The target was a CARD domain-containing protein from Percomorphaceae.

Target sequence: MLFSVRSQFVDAVSDPVLNKMLDQLLQQDIINDEEKDSVATKTKADKARTLIDMVRKKGARASSDVIKLIRKLDVHLSEKLHLS

Starting nanobody, numbered sequentially like the target: QVQLVESGGGLVQPGGSLRLSCAASGFDLEEAENYWVRQAPGKGPEWLSHMSAVGGDTKYTDSVKGRFTISRDNAKNTLYLQMNSLKPDDTAVYYCVAGFELFEFIPYWGQGTQVTVSS

Predicted structure:
Amino acid sequence: MLFSVRSQFVDAVSDPVLNKMLDQLLQQDIINDEEKDSVATKTKADKARTLIDMVRKKGARASSDVIKLIRKLDVHLSEKLHLS
Amino acid sequence: QVQLVESGGGLVQPGGSLRLSCAASGFDLEEAENYWVRQAPGKGPEWLSHMSAVGGDTKYTDSVKGRFTISRDNAKNTLYLQMNSLKPDDTAVYYCVAGFELFEFIPYWGQGTQVTVSS
Repeated sequence: MLFSVRSQFVDAVSDPVLNKMLDQLLQQDIINDEEKDSVATKTKADKARTLIDMVRKKGARASSDVIKLIRKLDVHLSEKLHLS
Repeated sequence: QVQLVESGGGLVQPGGSLRLSCAASGFDLEEAENYWVRQAPGKGPEWLSHMSAVGGDTKYTDSVKGRFTISRDNAKNTLYLQMNSLKPDDTAVYYCVAGFELFEFIPYWGQGTQVTVSS
């Protein structure tokens, strides 16, 4: 594996999938409105990095739940990251 | 609360077998990278086996390849290490370790279980 999983996620994820992820994380109370709004105007790459950093800071449960969410929303991305 | 709790260690004769268990709480092992690590007296830690998230790809260090098997029961949220053909050199404290590569976490470690291989 030549690139980090973080870099692969940032490169491969689509903006629509990121927006769905943010919507689901808000719905599940993993993030709040202020956190979601903080990424609303960012580029795709910065939005992806910010999402990863927010989830990391929230701990193992949030991290586990986001991996499940990636598998649900984007099978191709999940396979590319070796999450399937 | 995140916990990894190992069990199944003990005293066994050379050539014997043991199965170690690691029960996880606070997250799902299936979504994490899972490892078994051992530390023998006077030596540094040795990373023995790896099971990748979900797909379950496994890797082993040469010293245990063919003798040890990592597996996971997702319904019980439990990781296993089946250890066969045990040698005195396998004597160590064995740790269950889990982390999330995507999030670059410092991995979580269990407290360890002692395995002693002696006549």

The structures and effects described here are predictions from a structural model, plausible but never checked by experiment.

The first mutant carried F27→Y in the binder's CDR1 and came out far behind the starting design in the prediction. F27 had rested against the target's A60, whereas the tyrosine mutant could not be placed reliably on the target. The added hydroxyl may have been hard to accommodate beside that small nonpolar residue.

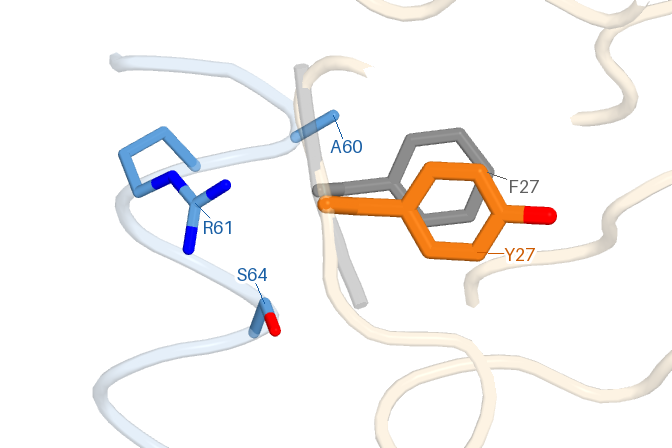
F27→Y near the target's A60, R61 and S64, with the mutant laid onto the earlier pose, the old side chain gray, the new one orange and target residues blue. Only one of the repeated predictions is pictured each time, with dashes for its possible hydrogen bonds; the text follows the consensus of the predictions, so the two can differ.

Combining V54→S in CDR2 with E101→V and E104→K in CDR3 was predicted to be damaging. V54 had lain against the target's R71, L83 and S84, E101 against its V5, and E104 against its R6. No dependable pose emerged. Serine offers less nonpolar surface than valine, and lysine could have repelled R6, but the individual effects could not be separated.

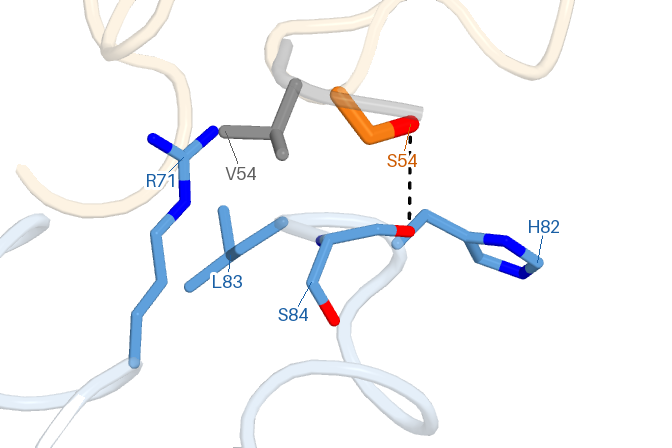
V54→S with the target's R71, H82, L83 and S84.

F27→L gave a poorer predicted binder. Leucine kept the position hydrophobic, yet the contact with the target's A60 gave way to an uncertain pose. Taken with the tyrosine result, this suggested a need for the particular shape of phenylalanine, perhaps to support CDR1 itself.

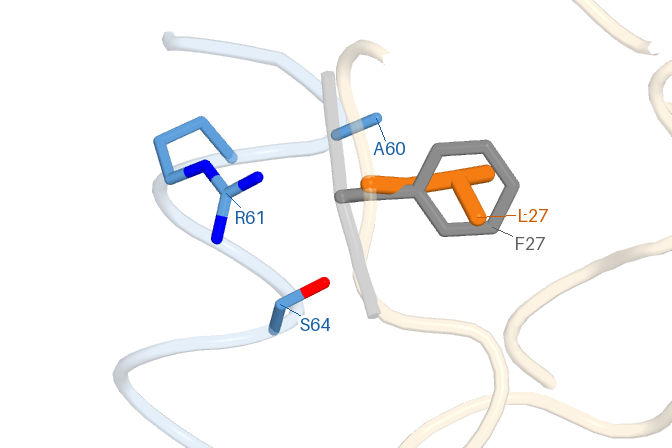
F27→L beside the target's A60, R61 and S64.

With V54→F, the modelled interface improved, and this mutant became the incumbent. The ring kept valine's contacts with the target's R71, L83 and S84 and also reached I67, probably covering more nonpolar surface. In the binder's CDR1, E31 exchanged its salt bridge to R71 for one to K68 and gained a hydrogen bond to S64, while D28 lost its bonds to R61 and S64. The binder's V2 also met the target's A60.

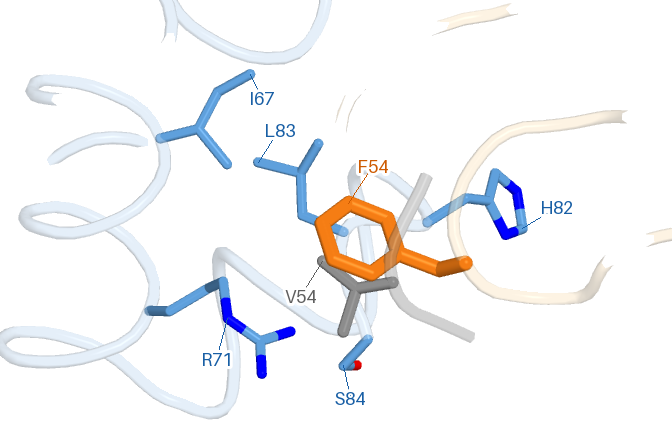
V54→F among the target's I67, R71, H82, L83 and S84.

The predicted effect of F27→I, L102→E and I106→L together was strongly negative. In the incumbent, F27 touched the target's A60, I106 touched its R56, and L102 sat among its V5, F9 and I52. The mutant had no trustworthy pose. Burying a carboxylate in that hydrophobic patch would be costly, although the loss of F27, already unfavorable twice, could also have been responsible.

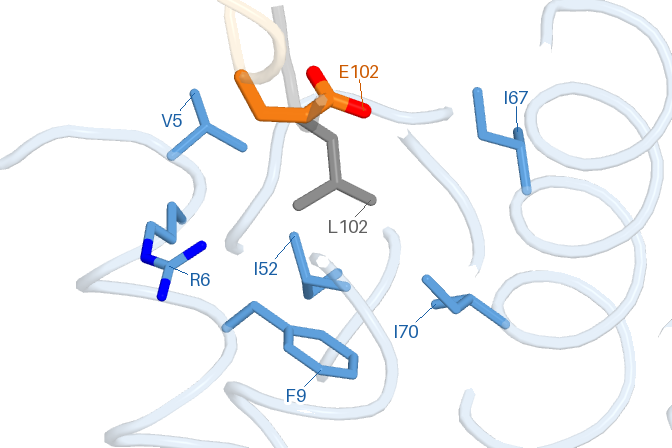
L102→E, laid onto the earlier pose, with the target's V5, R6, F9, I52, I67 and I70.

G56→D in CDR2 came out behind in the prediction. Neither glycine nor aspartate held a lasting contact with the target, so the new charge had no partner there. The binder's F100 lost touch with the target's S64, but the contacts offered little further explanation.

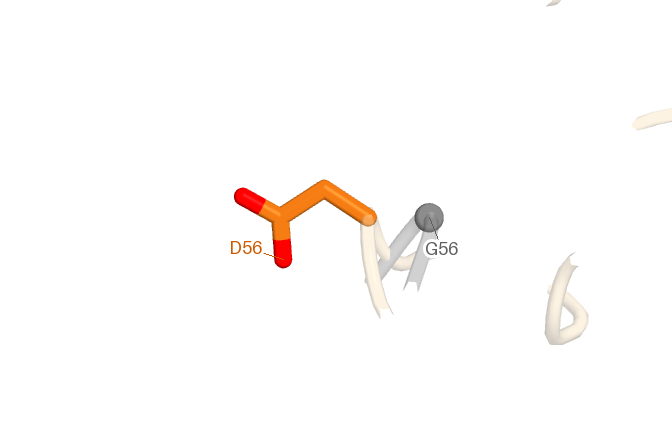
G56→D, with no target residue close enough to be drawn.

The modelled interface deteriorated sharply when F54→L, L102→V and F103→L were combined. F54 had covered the target's I67, R71, L83 and S84, and L102 its V5, F9 and I52. F103 had nestled among the target's I52, V55, R56, S63, V66 and I67. Each replacement was hydrophobic but smaller, and the binder's placement became uncertain, plausibly because the side chains no longer filled the space available.

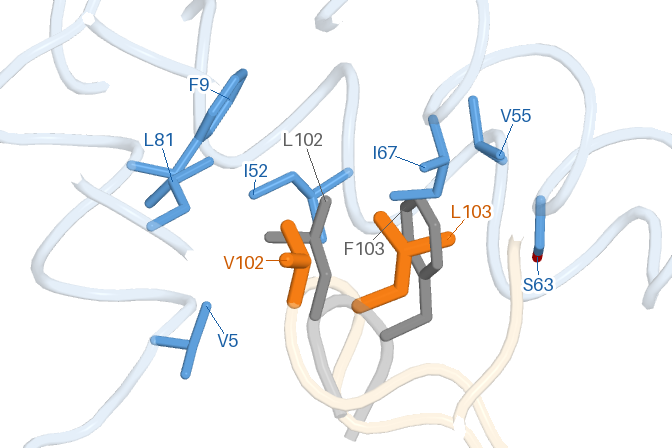
F103→L and L102→V with the target's V5, F9, I52, V55, S63, I67 and L81.

E31→Y, F54→L and E101→P were predicted to be tolerated as a set, with no clear gain or loss, and the incumbent stayed. The pose shifted. Y31 lay along the target's S64, I67 and K68 without glutamate's polar bonds, L54 kept I67 and R71 but left L83 and S84, and P101 only grazed V5. The binder's D28 regained its bonds to R61 and S64 while losing its salt bridge to K68. Gains and losses may have cancelled.

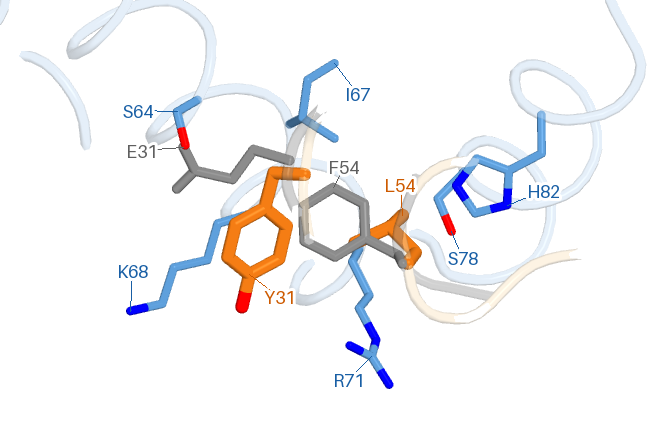
F54→L and E31→Y with the target's S64, I67, K68, R71, S78 and H82, the old binder laid onto the new pose.

F103→L alone was predicted to be severely damaging. The phenylalanine had occupied a pocket lined by the target's I52, V55, R56, S63, V66 and I67, and with leucine the model found no convincing arrangement. Hydrophobicity was evidently not enough; the pocket seemed to need the breadth of the ring. This mutation could by itself have accounted for the earlier setback that included it.

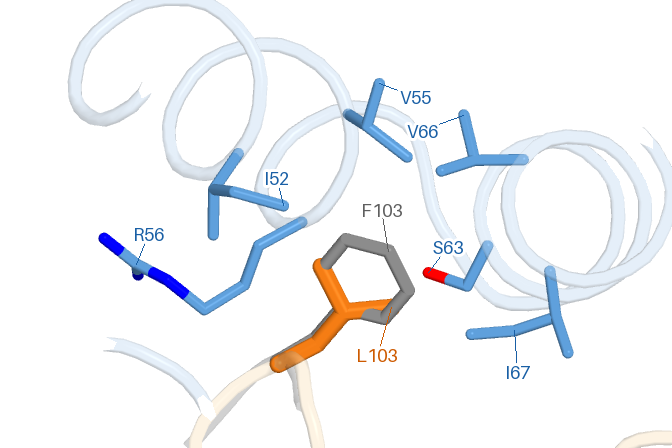
F103→L among the target's I52, V55, R56, S63, V66 and I67.

A mutant with E31→Y, G56→D and D57→T came out ahead in the prediction and replaced the incumbent. Y31 gave up glutamate's hydrogen bond and salt bridge but still lay against the target's S64, I67 and K68. Positions 56 and 57 had previously made no stable contact; now D56 formed a salt bridge with R71, and T57 brushed L83. Elsewhere in the binder, E33 hydrogen-bonded to H82, F54 left L83, and D28 traded K68 for bonds to R61 and S64.

Since G56→D had been unfavorable alone, its value apparently depended on context. Removing the neighboring negative charge at 57 might have helped it reach R71, but no single mutation could be credited.

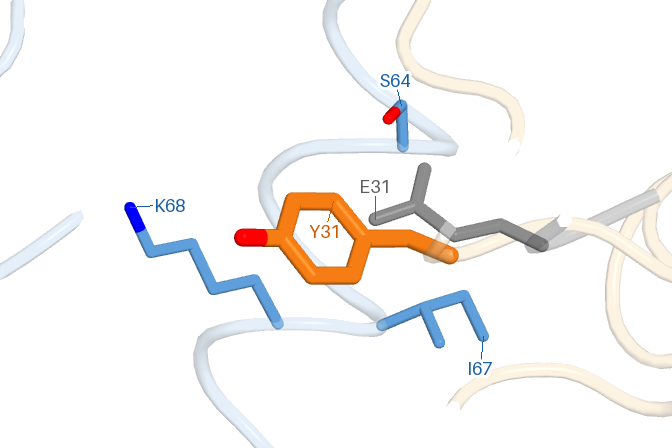
E31→Y against the target's S64, I67 and K68.

On this background, the predicted effect of F54→L was negative. Phenylalanine had spanned the target's I67, R71 and H82, whereas leucine reached only R71. The binder's E33 and A53 also lost H82, and its D56 lost the salt bridge to R71. The ring therefore seemed to hold its neighbors in place as well as making contacts of its own.

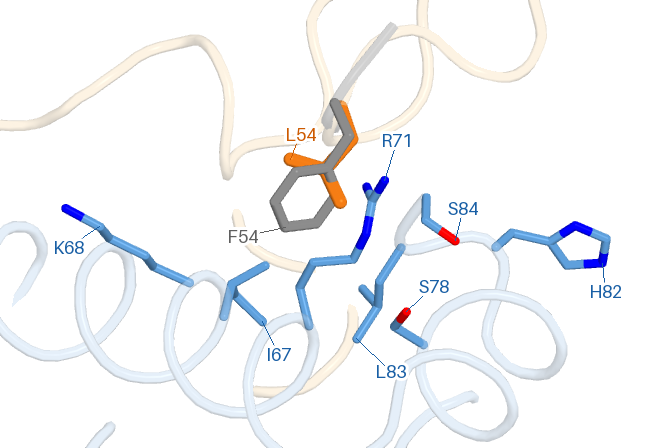
F54→L with the target's I67, K68, R71, S78, H82, L83 and S84.

D28→Q in CDR1 also yielded a poorer predicted binder. Glutamine preserved the backbone hydrogen bond with the target's S64 and removed a like-charge approach to D65, but it forfeited the salt bridge to R61. The binder's A53 also slipped away from H82. The attraction to R61 appeared to be worth more than relief from the repulsion.

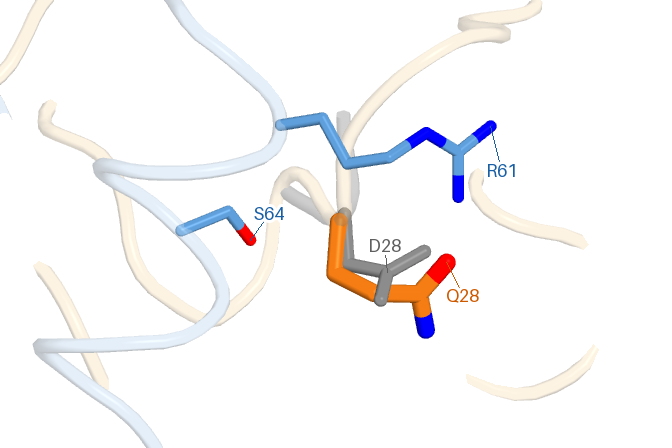
D28→Q beside the target's R61 and S64.

With G26→A, A53→Q and I106→T, the modelled interface deteriorated. Position 26 still only skimmed the target's A60 and R61, and position 106 stayed without a lasting partner. Q53 replaced alanine's contact with H82 by a backbone hydrogen bond with R71. The binder's E30 and Y31 also gained contacts with R71, and its F54 with L81, but E33 lost its hydrogen bond to H82 and D56 its salt bridge to R71. The new contacts apparently did not repay those losses.

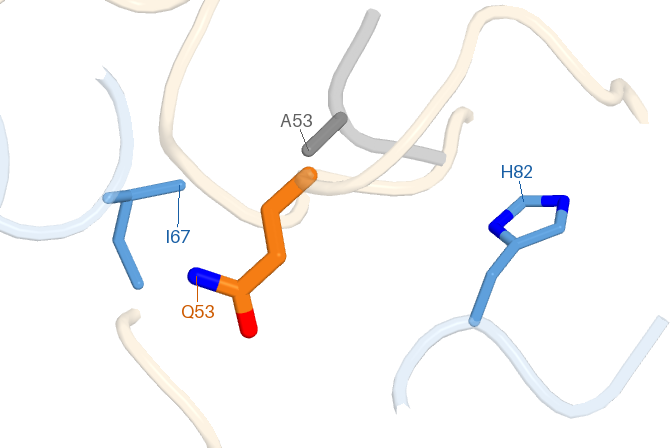
A53→Q with the target's I67 and H82.

F54→I was predicted to be damaging. In place of the ring's contacts with the target's I67, R71 and H82, isoleucine made only glancing contact with L83 and S84. As with leucine, the binder's E33 and A53 let go of H82, and its D56 of R71. This strengthened the inference that smaller aliphatic side chains could not organize this patch as phenylalanine did.

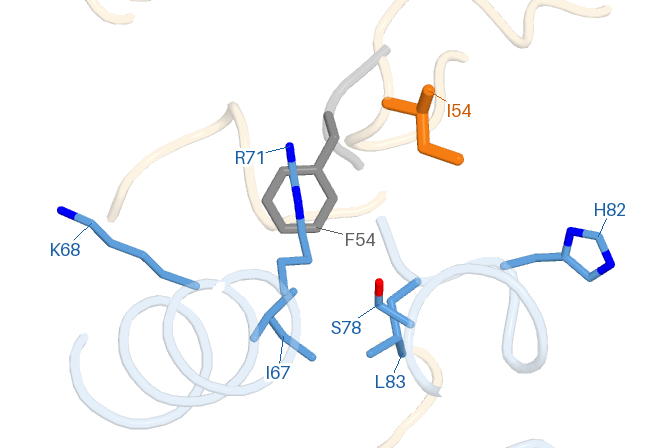
F54→I with the target's I67, K68, R71, S78, H82 and L83.

F105→E in CDR3 was predicted to be advantageous, and the mutant took over as incumbent. F105 had touched the target's R56, G59 and A60 in the starting design but by now had no consistent partner. Glutamate formed a hydrogen bond with the target's S63, and the binder's E104 settled against R6. An idle hydrophobic group had thus become a useful polar one, with a charge that probably suited the nearby arginines.

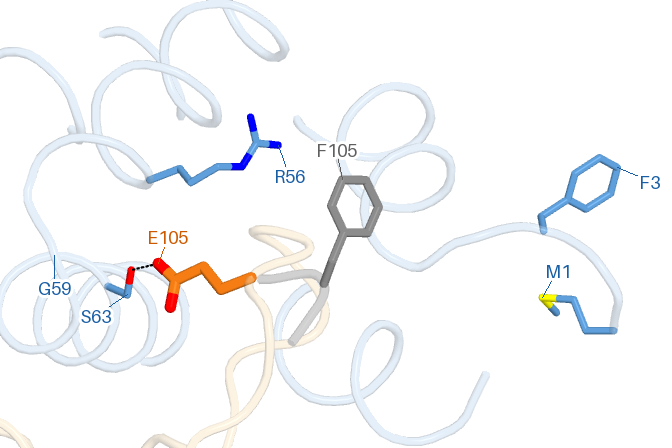
F105→E with the target's M1, F3, R56, G59 and S63.

F100→M in CDR3 came out behind in the prediction. Methionine kept the contacts with the target's A60, S63 and S64 and added I67, while the binder's E33 and F54 gained contacts with H82 and K68, respectively. Within CDR3, however, F103 lost its backbone hydrogen bond with R56, E104 left R6, and E105 lost its hydrogen bond to S63. The rigid ring may have braced the loop in a way that flexible methionine could not.

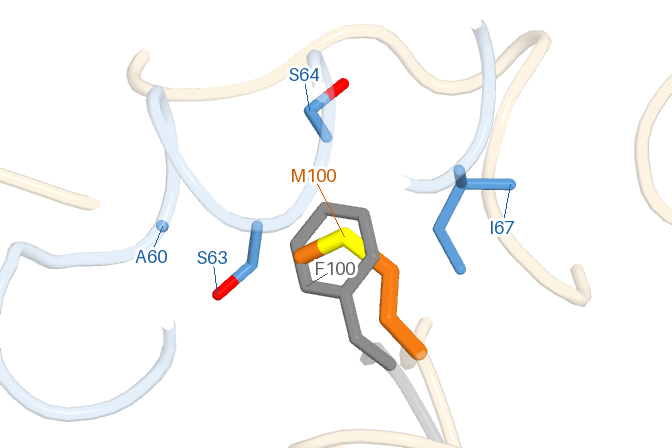
F100→M against the target's A60, S63, S64 and I67.

The best design overall carried E31→Y, V54→F, G56→D, D57→T and F105→E. It was a far better predicted binder than the starting nanobody, and its interface was modelled with confidence.

Final sequence: QVQLVESGGGLVQPGGSLRLSCAASGFDLEYAENYWVRQAPGKGPEWLSHMSAFGDTTKYTDSVKGRFTISRDNAKNTLYLQMNSLKPDDTAVYYCVAGFELFEEIPYWGQGTQVTVSS

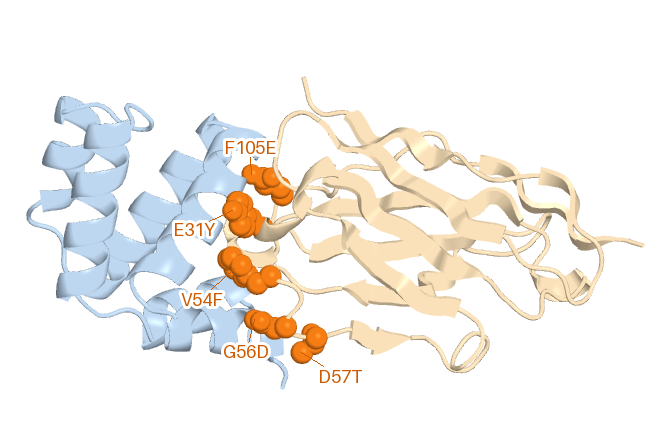
The whole final complex, with the target pale blue, the binder pale orange and the side chains that differ from the start as orange spheres.

For this target, the predictions favored a hydrophobic core supplied by CDR3. The binder's F103 filled the pocket around the target's I52, V55, V66 and I67, with L102 beside it on V5 and F9, although L102 was never tested alone. Phenylalanine was also preferred at binder position 54, across I67, R71 and H82, and at positions 27 and 100, near A60. Tyrosine suited position 31, along S64, I67 and K68, but was tried only alongside other mutations.

Around this core, the predictions favored acidic side chains with definite partners. In the final model, the binder's D28, D56 and E104 paired with the target's R61, R71 and R56, respectively, while E33 hydrogen-bonded to H82 and E105 to S63. They argued against replacing the phenylalanines at 27, 54, 100 and 103 with aliphatic side chains, adding a hydroxyl at 27, neutralizing D28, or adding a charge that found no partner. New contacts did not help in the model when they came at the expense of the established salt bridges and hydrogen bonds around H82, R71 and S63.